Side-chain swaps in an antibody Fv directed at a bacterial DUF3791 domain-containing protein

The Fv covered a largely helical surface of a bacterial DUF3791 domain-containing protein, where tyrosines and aliphatic side chains lay among lysines, aspartates and serines. All binding outcomes here, like the structures behind them, were computed rather than measured.

Target sequence: MHTPYDFQLEEKPKVLQDTTNFLAYCIESYKFAKQYTGKQVISLFDKYGVLDYIIDCAGALHTTGEQYIIQDIDDYIASSGSKVTCKD

Starting Fv: VH: QVQLVQSGAEVKKPGASVKVSCKAFGYNFPESGTHWVRQAPGQGLEWVGWILPEFATTNYAQKFQGRVTMTRDTSISTAYMELSRLRSDDTAVYYCARQEDKRGEPPEVDYWGQGTMVTVSS VL: DIQMTQSPSSVSASVGDRVTIACRASQSVGTLLNWYQQRPGKAPQLLIYAASRLASGVPSRFSGSGSGTDFTLTINSLQPEDFATYYCQQLLSSPPTFGGGTKLEIK

Numbering ran sequentially along each chain, without an antibody scheme. Each step was made on, and compared with, the best design so far, called the reference.

In step 1, the heavy-chain p.Phe55Gln variant showed greatly reduced predicted binding. In CDR-H2, the phenylalanine had rested against target Ser43, Leu44 and Lys47, with a backbone hydrogen bond to Gln40. The variant could not be placed reliably, perhaps because a polar amide was a poor substitute for the nonpolar ring.

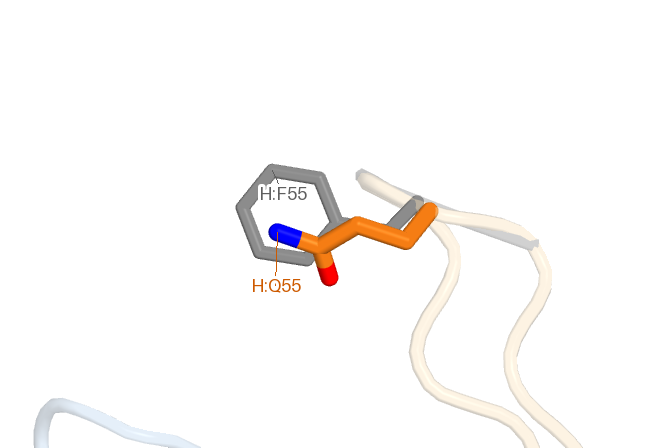
Heavy-chain p.Phe55Gln, with the old binder overlaid on the new pose, the old side chain gray and the new orange; target residues, otherwise blue, were too distant to draw. The close-ups each come from a single predicted structure, whose polar contacts are dashed; a bond that most other predictions lack is treated as absent in the text.

In step 2, heavy-chain p.Phe55Met and p.Thr58Asp with light-chain p.Leu91Ile were predicted to be strongly unfavorable. The threonine backbone had hydrogen-bonded to target Tyr36, while the CDR-L3 leucine had only grazed target Ser79. No dependable pose emerged. Losing the ring again was a plausible cause, but the swaps were not separated.

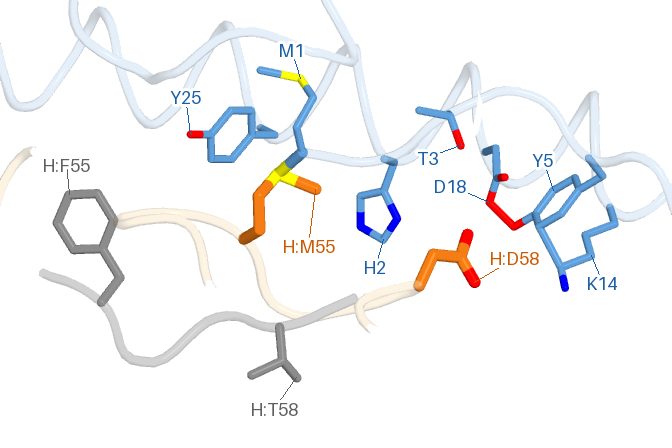
Heavy-chain p.Phe55Met and p.Thr58Asp, with the old binder overlaid on the new pose, beside target residues including Tyr5, Lys14, Asp18 and Tyr25.

Step 3, heavy-chain p.Pro107Leu, amounted to a large downgrade in modelled binding. This CDR-H3 proline had lain against target Ser79, and the variant's placement was uncertain. Proline restricts the backbone, so it may have held the loop in a shape that leucine could not maintain.

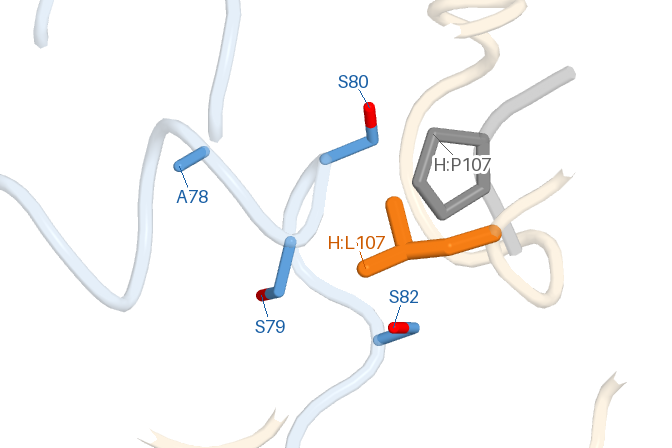
Heavy-chain p.Pro107Leu with target Ala78, Ser79, Ser80 and Ser82.

In step 4, the heavy-chain p.Gln99Leu variant showed much weaker predicted binding. The CDR-H3 glutamine had formed a hydrogen bond to target Ser80, which a leucine side chain cannot make. That loss may have mattered, although no trustworthy pose was available to confirm it.

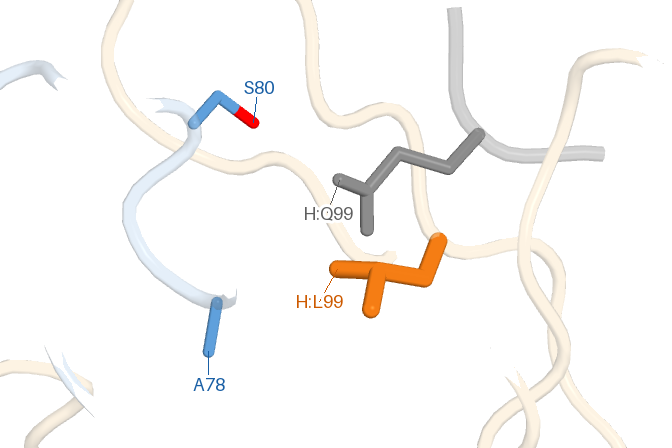
Heavy-chain p.Gln99Leu with target Ala78 and Ser80.

In step 5, heavy-chain p.Glu100Arg and p.Asp101Leu with light-chain p.Pro96Phe were computed to be favorable, and all three entered the reference. Heavy-chain Leu101 gave up the aspartate's hydrogen bonds to target Tyr48 and Ser80 and settled against Tyr48, Ala78 and Ser80. The other two positions had lacked steady contacts; now light-chain Phe96 met target Asp75 and Ala78, and heavy-chain Arg100 brushed target Ser80.

Elsewhere, heavy-chain Glu31 gained a salt bridge to target Lys47, and the backbone hydrogen bond of heavy-chain Phe55 moved from target Gln40 to Tyr36. Nonpolar cover around target Ala78 plausibly helped, but no single swap could be credited.

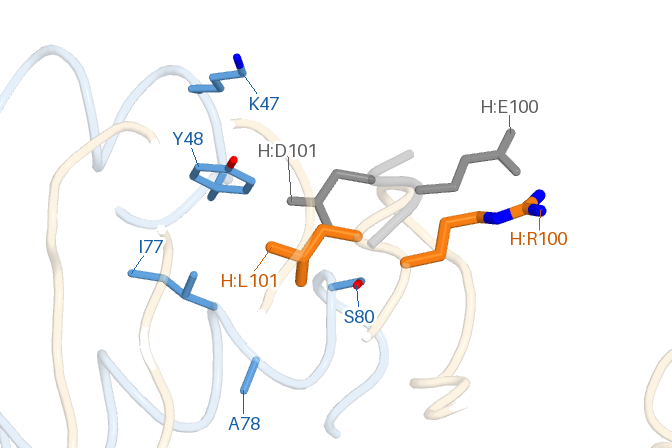
Heavy-chain p.Asp101Leu and p.Glu100Arg with target Lys47, Tyr48, Ile77, Ala78 and Ser80.

Step 6, heavy-chain p.Phe55Thr, was a downgrade in predicted binding. Phenylalanine had spanned target Ser43, Leu44 and Tyr48, whereas threonine reached only Leu44 and lost the backbone bond to Tyr36. The short, branched side chain was probably too small for this patch.

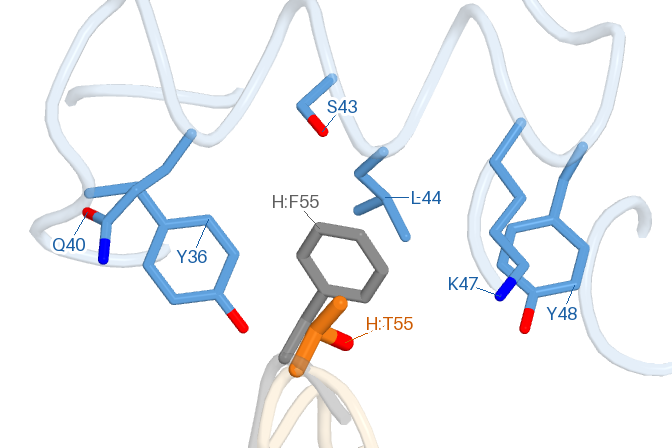
Heavy-chain p.Phe55Thr with target Tyr36, Ser43, Leu44 and Tyr48.

In step 7, the variant with heavy-chain p.Ala56Val, p.Arg103Ser and p.Gly104Thr showed reduced modelled binding. Valine gained a backbone hydrogen bond to target Tyr36, and threonine kept glycine's backbone bond to target Ser80. Arginine had skimmed target Asp46 through Gly49 and Ser80, while serine skimmed only Ser80. These contacts did not clearly explain the decline, though replacing a flexible glycine may have strained CDR-H3.

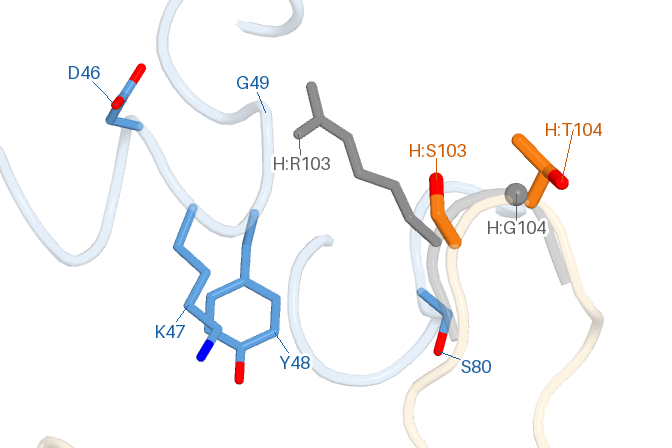
Heavy-chain p.Arg103Ser and p.Gly104Thr with target Asp46, Lys47, Tyr48, Gly49 and Ser80.

In step 8, heavy-chain p.Leu101Tyr, p.Arg103Leu and p.Pro106Glu, all in CDR-H3, were predicted to be unfavorable. The new tyrosine still lay against target Tyr48 and Ser80 but traded Ala78 for Ile77, hydrogen-bonding to its backbone. The new leucine met target Tyr48, and the glutamate, like the proline, hardly reached the target. Added contacts thus brought no benefit; reduced cover of target Ala78 or a less rigid loop might have outweighed them.

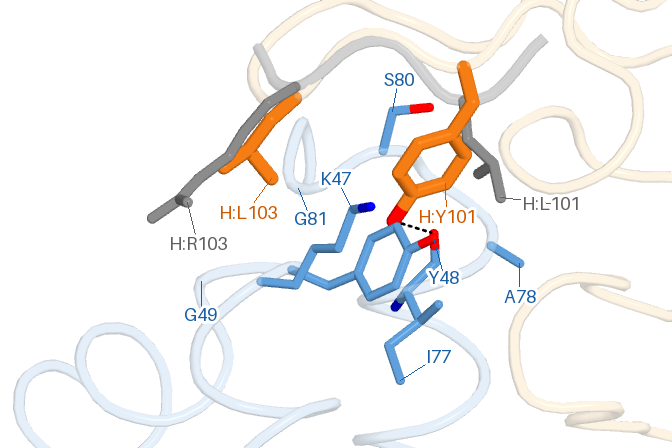
Heavy-chain p.Leu101Tyr and p.Arg103Leu with target Tyr48, Ile77, Ala78 and Ser80.

Step 9, light-chain p.Ser94Asp, counted as a downgrade in computed binding. The CDR-L3 serine had hydrogen-bonded to target Gln71 and Asp75 through both backbone and side chain. Aspartate retained some of these bonds but put a negative charge beside target Asp75. Repulsion probably outweighed the hydrogen bonds gained elsewhere.

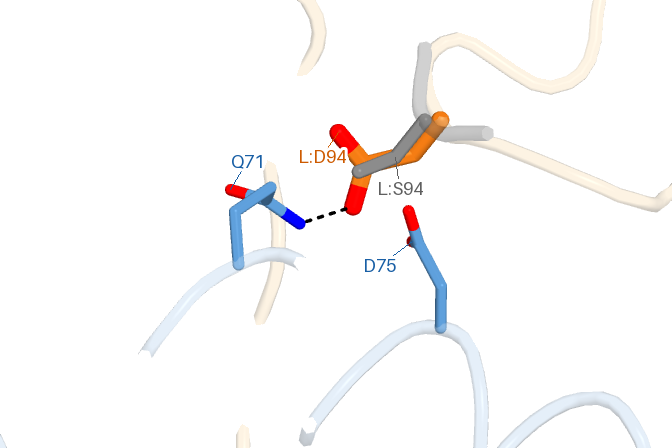
Light-chain p.Ser94Asp with target Gln71 and Asp75.

In step 10, the heavy-chain p.Arg103Gln variant showed essentially unchanged predicted binding and was not retained. Both side chains made only glancing contact around target Lys47, Tyr48 and Ser80, suggesting that the positive charge contributed little.

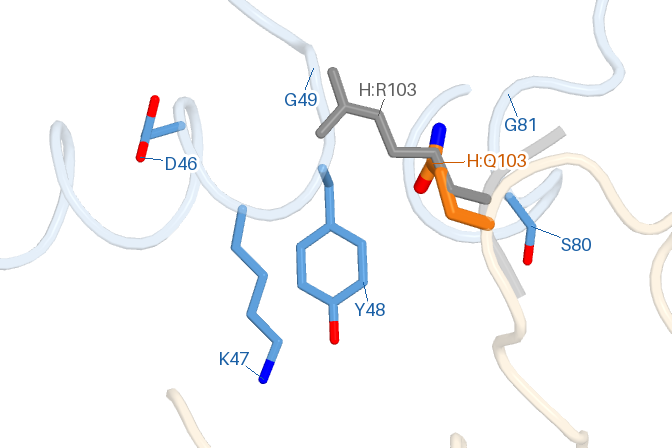
Heavy-chain p.Arg103Gln with target Lys47, Tyr48, Ser80 and Gly81.

In step 11, heavy-chain p.Gly33Leu was predicted to be strongly favorable and joined the reference. The CDR-H1 glycine had made no steady contact, whereas leucine reached target Ala78. Heavy-chain Trp50, Phe55 and Leu101 also gained packing against target Asp74, Lys47 and Ile77, respectively. The leucine likely filled a gap over the small alanine and helped the surrounding loops sit more closely.

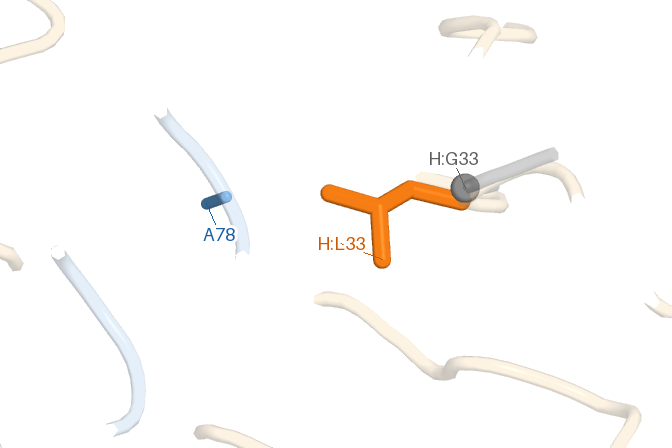
Heavy-chain p.Gly33Leu with target Ala78.

Step 12, heavy-chain p.Glu31Asp, was a neutral swap for modelled binding, and the reference stood. Either acid formed a salt bridge from CDR-H1 to target Lys47, whose flexible side chain presumably accommodated the difference in length.

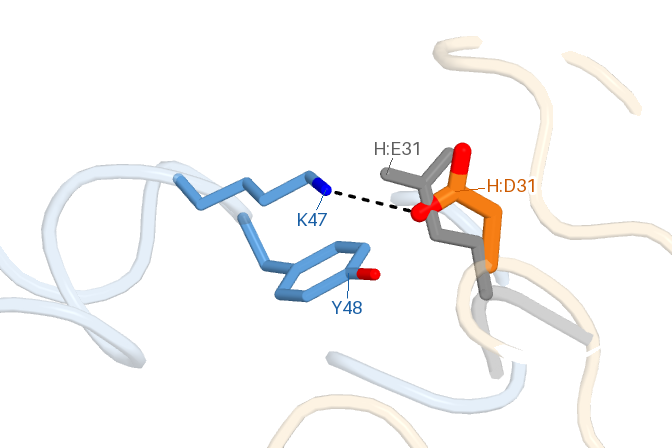
Heavy-chain p.Glu31Asp with target Lys47 and Tyr48.

In step 13, the variant with heavy-chain p.Glu31Tyr, p.Leu52Trp and p.Lys102Asn showed sharply reduced predicted binding. Tyrosine forfeited the salt bridge to target Lys47, and asparagine lost the backbone hydrogen bond to target Ser80. In CDR-H2, tryptophan extended leucine's contact with target Tyr48 to Leu44 and Ile77, but heavy-chain Glu54 and Phe55 no longer packed against target Lys47. Lost polar contacts and crowding were both possible causes.

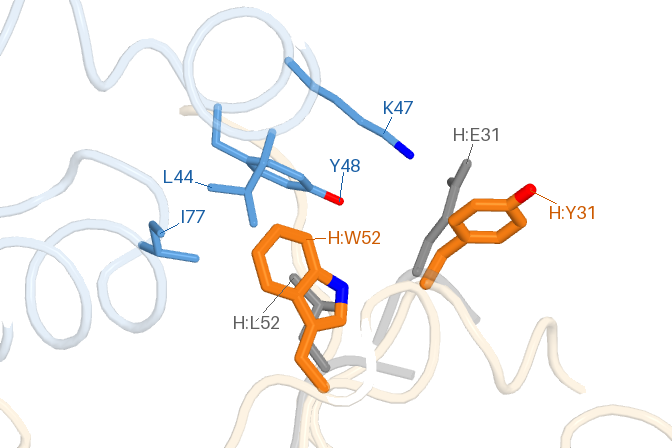
Heavy-chain p.Leu52Trp and p.Glu31Tyr with target Leu44, Lys47, Tyr48 and Ile77.

In step 14, heavy-chain p.Arg103Leu had no appreciable effect on computed binding and was not kept. Leucine, like arginine, stayed at the fringe of the interface. The backbone bond from heavy-chain Lys102 to target Ser80 disappeared, which suggested that it was dispensable and unlikely by itself to explain step 13.

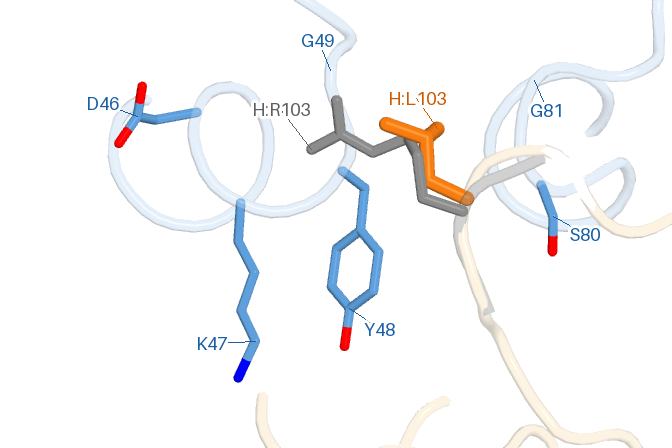
Heavy-chain p.Arg103Leu with target Lys47, Tyr48, Ser80 and Gly81.

Step 15, heavy-chain p.Thr57Leu, was an upgrade in predicted binding and was carried forward. The CDR-H2 threonine had engaged target Tyr36 alone. Leucine lost the side-chain hydrogen bond, kept the backbone one, and nestled among target Tyr30, Lys34, Tyr36 and Leu44. These rings and aliphatic stretches apparently suited a larger hydrophobic group better than a hydroxyl.

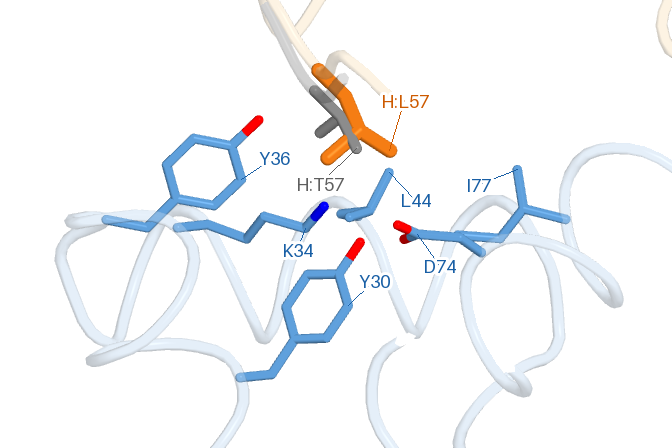
Heavy-chain p.Thr57Leu with target Tyr30, Lys34, Tyr36 and Leu44.

In step 16, heavy-chain p.Leu52Trp, p.Phe55Val and p.Glu105Leu were modelled as strongly unfavorable. Tryptophan again reached target Leu44, Tyr48 and Ile77, while valine touched only target Tyr36, abandoning the patch that phenylalanine had covered. Heavy-chain Leu57 lost its backbone bond to target Tyr36 and its contact with Leu44. A new backbone bond from heavy-chain Leu105 to target Ser80 seemingly could not offset this disruption of CDR-H2.

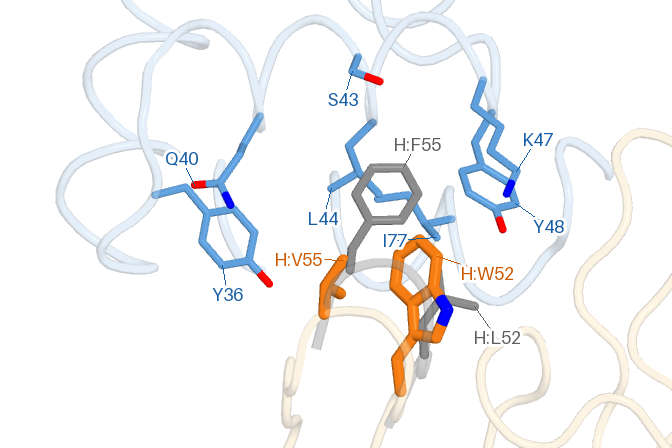
Heavy-chain p.Phe55Val and p.Leu52Trp with target Tyr36, Ser43, Leu44, Lys47, Tyr48 and Ile77.

The best design overall was the reference from step 15, predicted to bind far better than the starting Fv. It carried heavy-chain p.Gly33Leu, p.Thr57Leu, p.Glu100Arg and p.Asp101Leu, together with light-chain p.Pro96Phe.

Final Fv: VH: QVQLVQSGAEVKKPGASVKVSCKAFGYNFPESLTHWVRQAPGQGLEWVGWILPEFALTNYAQKFQGRVTMTRDTSISTAYMELSRLRSDDTAVYYCARQRLKRGEPPEVDYWGQGTMVTVSS VL: DIQMTQSPSSVSASVGDRVTIACRASQSVGTLLNWYQQRPGKAPQLLIYAASRLASGVPSRFSGSGSGTDFTLTINSLQPEDFATYYCQQLLSSPFTFGGGTKLEIK

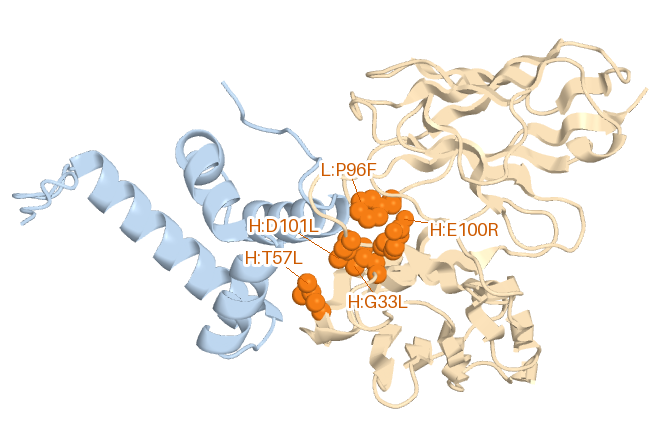
The whole final complex, with the target pale blue, the binder pale orange and side chains differing from the start as orange spheres.

Taken together, the predictions favored hydrophobic cover of two target regions. Around target Ala78, they favored leucine at heavy-chain position 33, accompanied by heavy-chain Leu101 and light-chain Phe96, which were supported only as part of a group. Across target Tyr30, Tyr36, Leu44 and Tyr48, they favored leucine at heavy-chain position 57 and phenylalanine at 55. The preferred design also kept acids at heavy-chain positions 31 and 54 facing target Lys47, heavy-chain Gln99 and Pro107 near target residues 78 to 80, and a small, uncharged hydrogen-bonding side chain at light-chain position 94. Heavy-chain position 103 tolerated glutamine or leucine.

The predictions argued against replacing heavy-chain Phe55 with smaller or polar residues, putting leucine at heavy-chain position 99 or 107, and placing an acid beside target Asp75. Tryptophan at heavy-chain position 52 was also suspect, although it was never tried alone.